# Minibinder substitutions against glutathione S-transferase

The binder covered a surface of glutathione S-transferase where loops and helices presented arginines and lysines among aromatic side chains. All structures were modelled, and computation alone decided whether a change strengthened, weakened or maintained binding.

Target sequence: MILPILYSFRRCPYAMRARMAIIRAGFAHELREVNLRYRPEHMMEISPKGTVPVLQLVNGTVIEESLEIMQYVLDWQLNANEAEWIKRTDEEFKYHLDRYKYPNRYDNVNSLEHRTLASVFLDGLEQHIPSGNLSDAIFPFVRQFANHDRDWFDQQEWPNVHSWLDSNLSSEEFKKCMLKIG

Starting binder, 64 residues in three helices: SDDDYIKELREIEAEVLEKYGITPEEFDKLYESPDSDDPHDILQDVFQEYLRRRRERRRREEED

A model of the two together, with the target as the first chain:
């Protein structure tokens, strides 16, 4: 094995985190876009959970968590504030985002109630706009939230979030992150 | 067999789409959308249900 292998799904926000980190770090790798309707045999051998992203290093070590992949390729030591923001993103915000987008997936869920609860996270983000690696860890999920009802999102009084999200979406790094393979 | 594996995944996919309230036609449009991430979430649910069923089959075989 000459290069580390990243198994990724282009539009997965967790995989976007990993690809953003890899781009920022200039980390040499072989990118393998996964067919989620039929996962590659090698992917299932190294990571039976079947989730993306998965990074296999040249020595055979497997890193299965998006945040751990980011930390590895960037040599990123999280401080307490960064860890807390990522925890709120991955747990509190993601919980409400899923119920906003997919109310039928859950029992007795009001989609717009969860939009309101997810907005509490965005109110906090508006006052504390992230930068650097923390920004890369958060923005893929805020992108999902914004895209679910873009007209509604654009009307909300979050000028700093809007500017930050637009800056990320127009960046050369994000354009590279979202390039289609083949 | 690969045919049995694929057939089971497609059957589970149909069940998951029905739970989400998404028609197969709507899902195909989402799948082809360049920036929608909905296919990831849905297909991950399909695969996790497949793994759950496989684990349950193994458990019953061990009890017999």
């Amino acid at each position: 094995m000459i290069l580390p292998i990243l198994y990724s799904f282009r539009r997965c926000p967790y995989a976007m985190r990993a690809r953003m980190a890899i781009i920022r770090a200039g980390f040499a790798h072989e990118l393998r876009e996964v067919n989620l309707r039929y996962r590659p045999e090698h992917m299932m051998e190294i990571s039976p959970k079947g989730t993306v992203p998965v990074l296999q290093l040249v020595n055979g070590t497997v890193i299965e968590e998006s945040l751990e992949i980011m930390q590895y390729v960037l040599d990123w030591q999280l401080n307490a504030n960064e860890a807390e923001w990522i925890k709120r993103t991955d747990e509190e915000f993601k919980y409400h985002l899923d119920r906003y987008k997919y109310p039928n997936r859950y029992d007795n869920v009001n989609s717009l109630e969860h939009r309101t609860l997810a907005s509490v996270f965005l109110d906090g983000l508006e006052q504390h706009i992230p930068s650097g690696n923390l920004s890369d860890a958060i923005f893929p999920f805020v992108r999902q939230f914004a895209n679910h009802d873009r007209d509604w999102f654009d009307q909300q009084e979050w000028p700093n979030v809007h500017s930050w999200l637009d800056s990320n979406l127009s960046s050369e790094e994000f354009k590279k992150c979202m390039l289609k393979i083949g | 067999s690969d045919d049995d594996y694929i057939k089971e995944l497609r059957e589970i996919e149909a069940e998951v789409l029905e739970k989400y309230g998404i028609t197969p036609e709507e899902f195909d449009k989402l799948y082809e959308s360049p920036d929608s991430d909905d296919p990831h979430d849905i297909l991950q649910d399909v695969f996790q249900e497949y793994l759950r069923r496989r684990r349950e089959r193994r458990r019953r075989e061990e009890e017999d």

Each design was made from, and compared with, the best so far, called the reference. Substitutions always refer to the binder.

## 1. Pro39Glu

Pro39, early in helix 3, grazed target Phe9 and Arg11. With glutamate there, predicted binding was weaker. Glu39 packed on target Phe9, but binder Leu30, Tyr31 and Ser33 lost backbone hydrogen bonds to Arg11, although Asp35 gained one. Proline's rigidity may have held the preceding loop in shape.

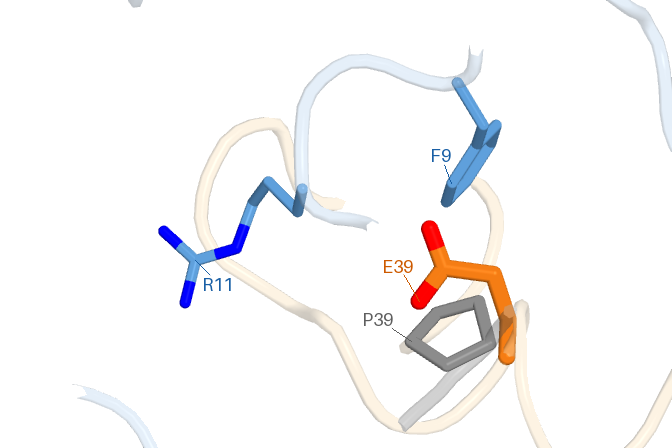
Pro39Glu beside target Phe9 and Arg11, with the old side chain gray, the new one orange and target residues blue. In every panel, a dashed line is a polar contact in that particular model; only those that persist from model to model count as bonds in the text.

## 2. Phe47Val

Phe47, in helix 3, lay against target Arg39, Met44 and Gly50. The valine design was predicted to bind more weakly. Val47 kept only the Arg39 contact, probably being too short to span this patch.

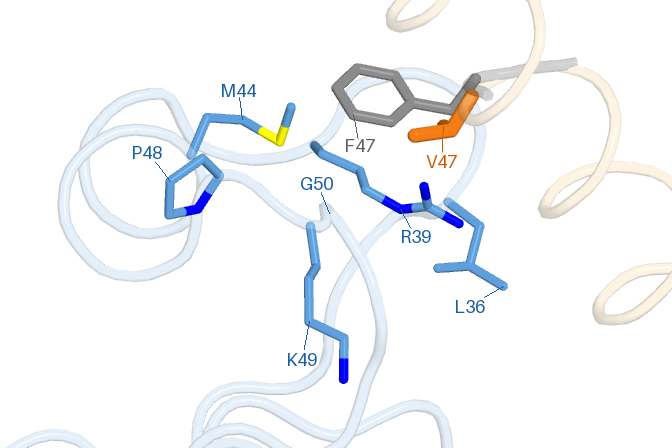
Phe47Val near target Arg39, Met44 and Gly50.

## 3. Asp28Glu

Asp28, in helix 2, made marginal contact with target Arg37. The substitution left predicted binding about the same, and it was not kept. The longer glutamate formed a salt bridge with Arg37, a gain perhaps offset when binder Tyr20 lost its hydrogen bond to target Arg105.

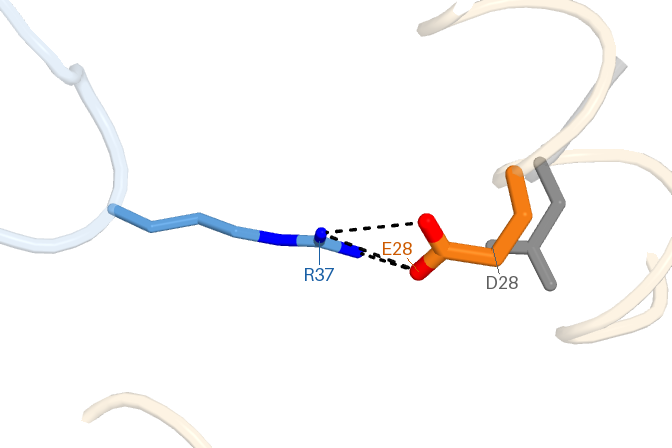
Asp28Glu beside target Arg37.

## 4. Leu9Glu

Leu9, in helix 1, only brushed target Arg37. Predicted binding hardly changed, so leucine stayed. Glu9 skimmed target Arg37 and Arg39 without forming a salt bridge, suggesting that merely placing an opposite charge nearby was not enough.

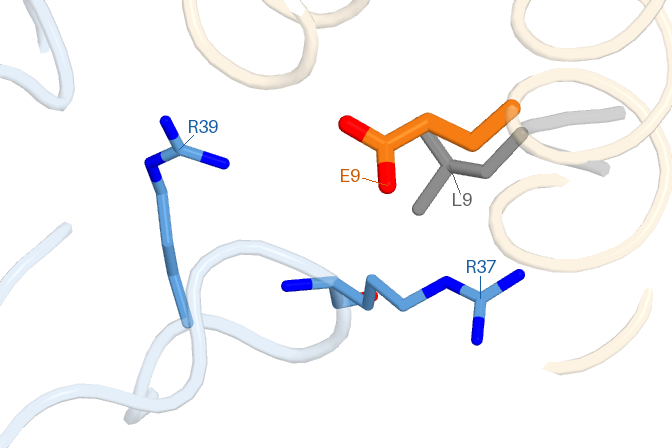
Leu9Glu near target Arg37 and Arg39.

## 5. Asp45Tyr

Asp45, in helix 3, formed a salt bridge with target Arg105. Tyrosine gave weaker predicted binding. Its ring packed on Arg105, apparently a poor exchange for the charge pair, and binder Asp41 also lost its salt bridge to target Lys94.

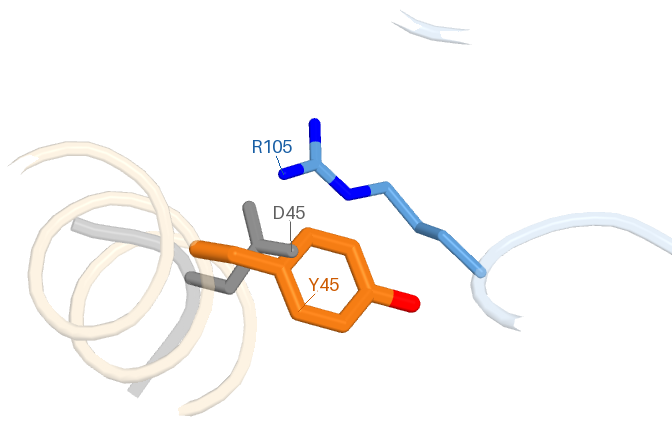
Asp45Tyr beside target Arg105.

## 6. Asp37Leu + Leu51Val

Asp37, at the start of helix 3, packed on target Arg11 and Gln144, hydrogen-bonded to Gln144 and paired with Lys101. Leu51, further along, grazed target Pro48 and Lys49. This design was predicted to bind more weakly. Leu37 retained the packing but neither polar bond, while Val51 had no consistent contact. Putting a hydrophobic group in a polar site was a plausible cause, though neither substitution was tested alone.

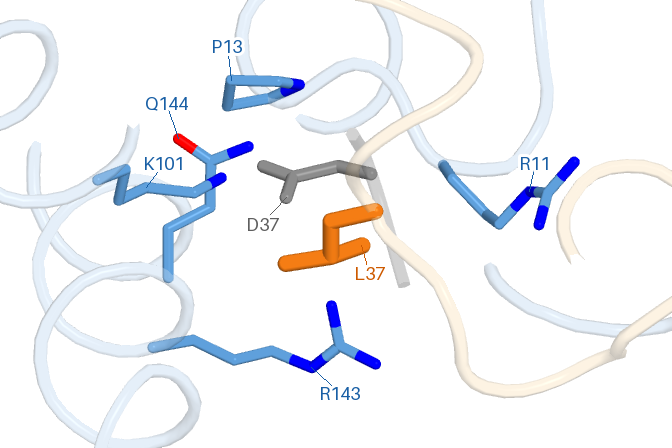
Asp37Leu among target Arg11, Lys101 and Gln144.

## 7. Tyr20Trp + His40Met

Tyr20, in helix 1, packed on target Tyr102 and Arg105, hydrogen-bonded to Arg105 and made a backbone hydrogen bond with Asn104. His40, in helix 3, rested on target Phe9, Cys12 and Leu36. Predicted binding was weaker for the pair. Trp20 lost the hydrogen bond to Arg105, Met40 no longer packed on Phe9, and binder Asp41 lost its salt bridge to target Lys101. Either substitution could have been responsible.

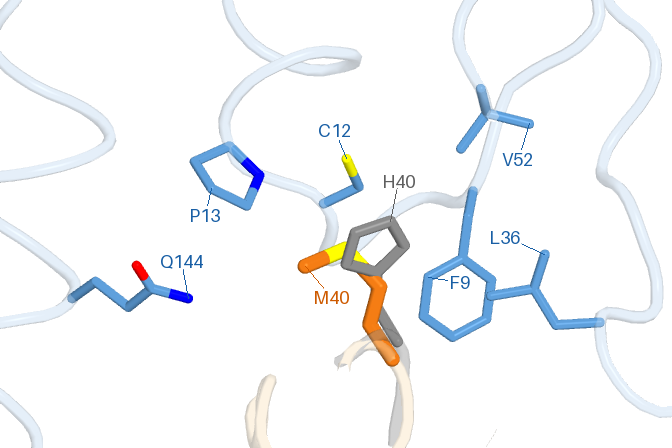
His40Met near target Phe9, Cys12 and Leu36.

## 8. Leu30Ile

Leu30, in helix 2, hydrogen-bonded through its backbone to target Arg11. The isoleucine design was predicted to bind about as tightly as the reference and was not adopted. The bond persisted, as might be expected of one that did not involve the binder's side chain.

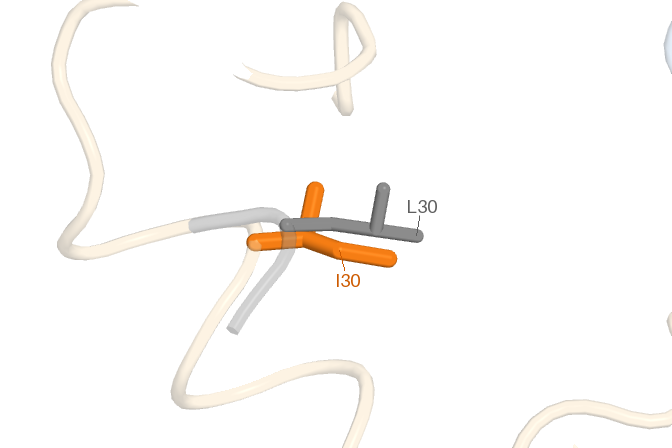
Leu30Ile, with no target residue close enough to be drawn.

## 9. Leu9Phe + Phe47His

Leu9 lightly touched target Arg37, and Phe47 covered target Arg39, Met44 and Gly50. Together the substitutions gave stronger predicted binding, and this design became the reference. The binder's new Phe9 packed on Arg37, whose flat, charged end suits an aromatic face. His47, unlike valine, preserved all the earlier packing, and it added a hydrogen bond to the backbone of target Lys49. Both may have helped, but their contributions could not be separated.

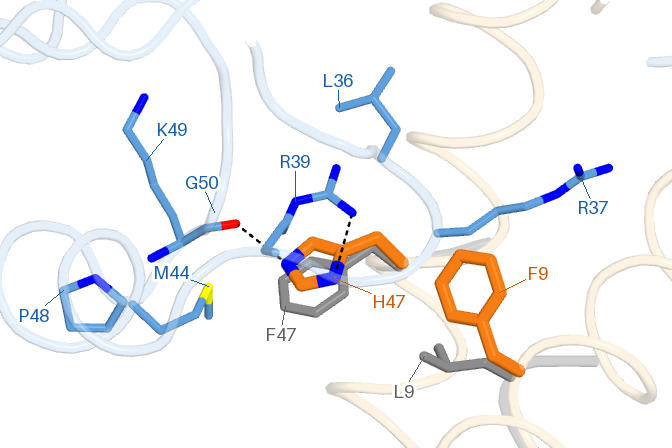
Leu9Phe + Phe47His near target Arg37, Arg39, Met44, Lys49 and Gly50.

## 10. Phe27Tyr

In the new reference, Phe27 of helix 2 made little contact with target Arg37. Adding a hydroxyl weakened predicted binding. Tyr27 was just as peripheral. Elsewhere, binder Gln48 lost a hydrogen bond to target Lys49 and binder Asp35 gained a salt bridge to target Arg10, so the contacts offered no clear explanation.

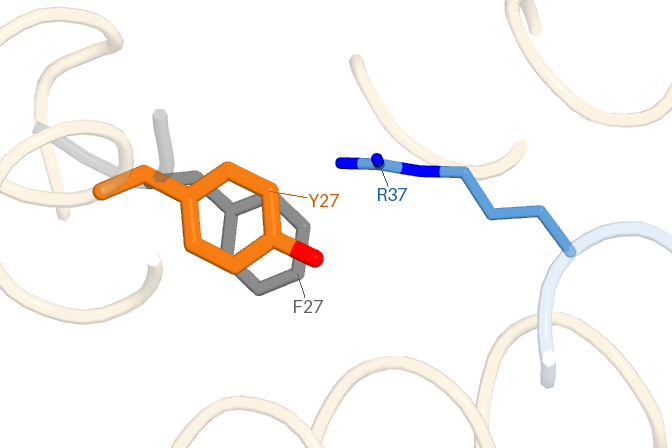
Phe27Tyr near target Arg37.

## 11. Asp45Glu

Asp45 still held its salt bridge to target Arg105. With glutamate, the binder was predicted to bind more weakly. Glu45 had the same charge but scarcely touched Arg105. Taken with the tyrosine result, this suggested that the site needed both aspartate's charge and its length.

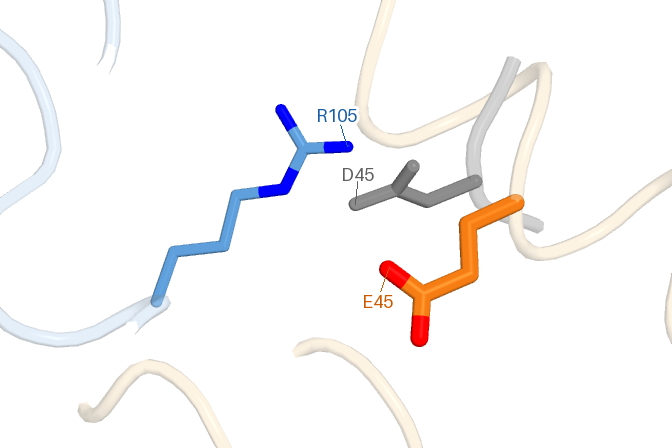
Asp45Glu beside target Arg105.

## 12. Asp38Thr

Asp38, in helix 3, formed a salt bridge with target Lys101 and both packed on and hydrogen-bonded to target Tyr102. The threonine design was predicted to bind more tightly and became the reference. Thr38 kept the Tyr102 contacts but gave up the salt bridge, while binder Lys19 gained a backbone hydrogen bond with target Arg105. Removing a charge may have eased crowding with binder Asp37 and Asp41, although the contacts alone did not explain the gain.

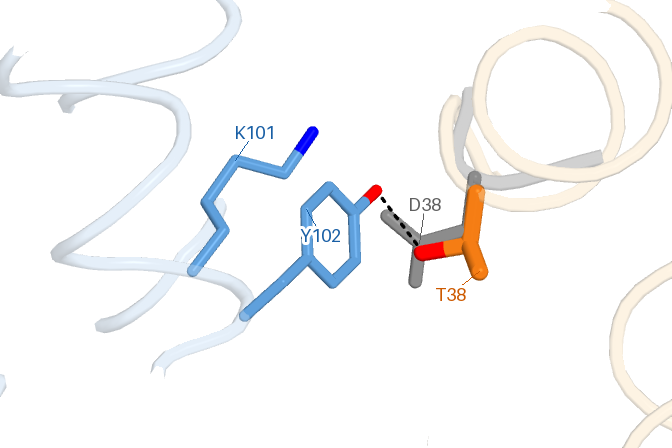
Asp38Thr beside target Lys101 and Tyr102.

## 13. Leu51Met

Leu51 by then packed on target Lys49. Methionine made no appreciable difference to predicted binding and was not retained. Met51 only grazed target Pro48, and binder His47 lost its packing on target Met44. Position 51 seemed to contribute little.

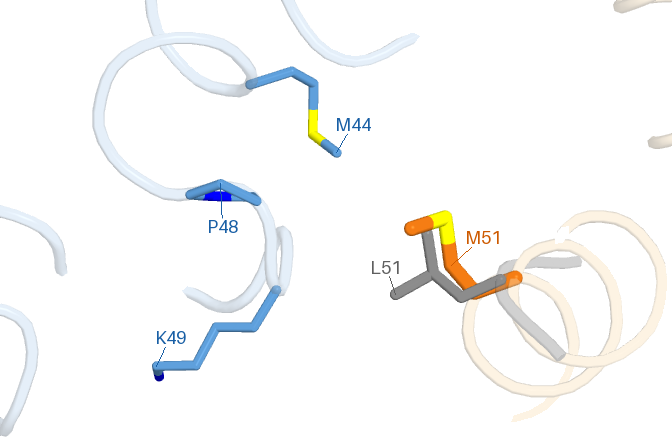
Leu51Met near target Met44, Pro48 and Lys49.

## 14. Asp37Ser

In this reference, Asp37 packed on and hydrogen-bonded to target Gln144, with no salt bridge to Lys101. Predicted binding was stronger with serine, which was carried forward. Ser37 kept the Gln144 contacts and added a hydrogen bond to target Lys101. A small hydroxyl group probably served both polar partners in a way that leucine could not.

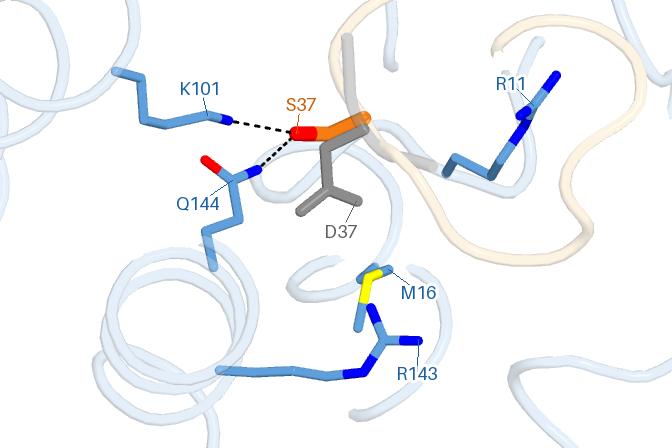
Asp37Ser among target Arg11, Lys101 and Gln144.

## 15. Ser36Asp

Ser36, in the loop before helix 3, made a backbone hydrogen bond to target Arg11. The aspartate design was predicted to bind far more weakly and was set aside. Asp36 kept that bond and even gained a salt bridge to target Lys101, so the contacts did not account for the drop. A charge next to binder Asp35 may have strained the loop.

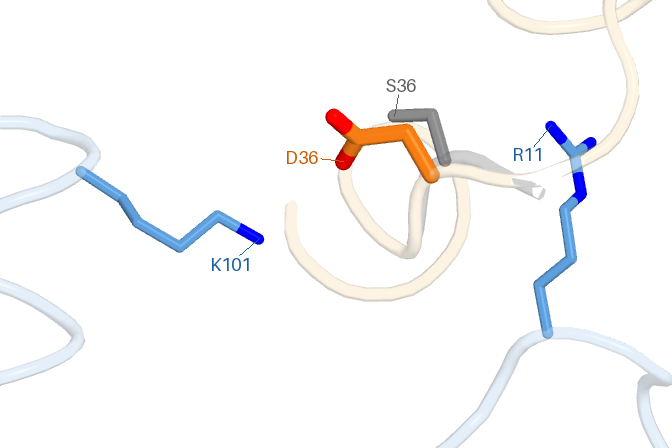
Ser36Asp near target Arg11 and Lys101.

## What the predictions favored

Design 14 was the best overall. It carried Leu9Phe + Asp37Ser + Asp38Thr + Phe47His and was predicted to bind far more tightly than the starting binder, with a confidently modelled interface.

Final sequence: SDDDYIKEFREIEAEVLEKYGITPEEFDKLYESPDSSTPHDILQDVHQEYLRRRRERRRREEED

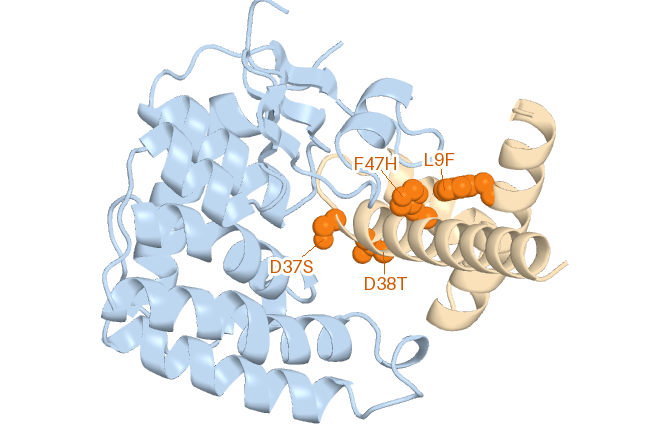
The final complex, with the target pale blue, the binder pale orange and side chains that differ from the start as orange spheres.

Binder helix 3 and the loop before it carried most of the interface. The predictions favored small, neutral hydroxyl side chains at binder positions 37 and 38, facing target Lys101, Tyr102 and Gln144, and aspartate at 45 against target Arg105. They also favored a ring at 47 spanning target Arg39, Met44 and Gly50, with histidine there and phenylalanine at 9 improving the design as a pair. Binder Ser36 and Pro39 were best retained around the backbone bonds to target Arg11, as were Phe27 and, on joint evidence only, Tyr20 and His40.

The predictions argued against shrinking position 47, lengthening 45 and, less certainly, making 37 hydrophobic. Although this surface was rich in positive charge, adding acids brought no predicted benefit: it was neutral at binder position 9, harmful at 39 and very harmful at 36.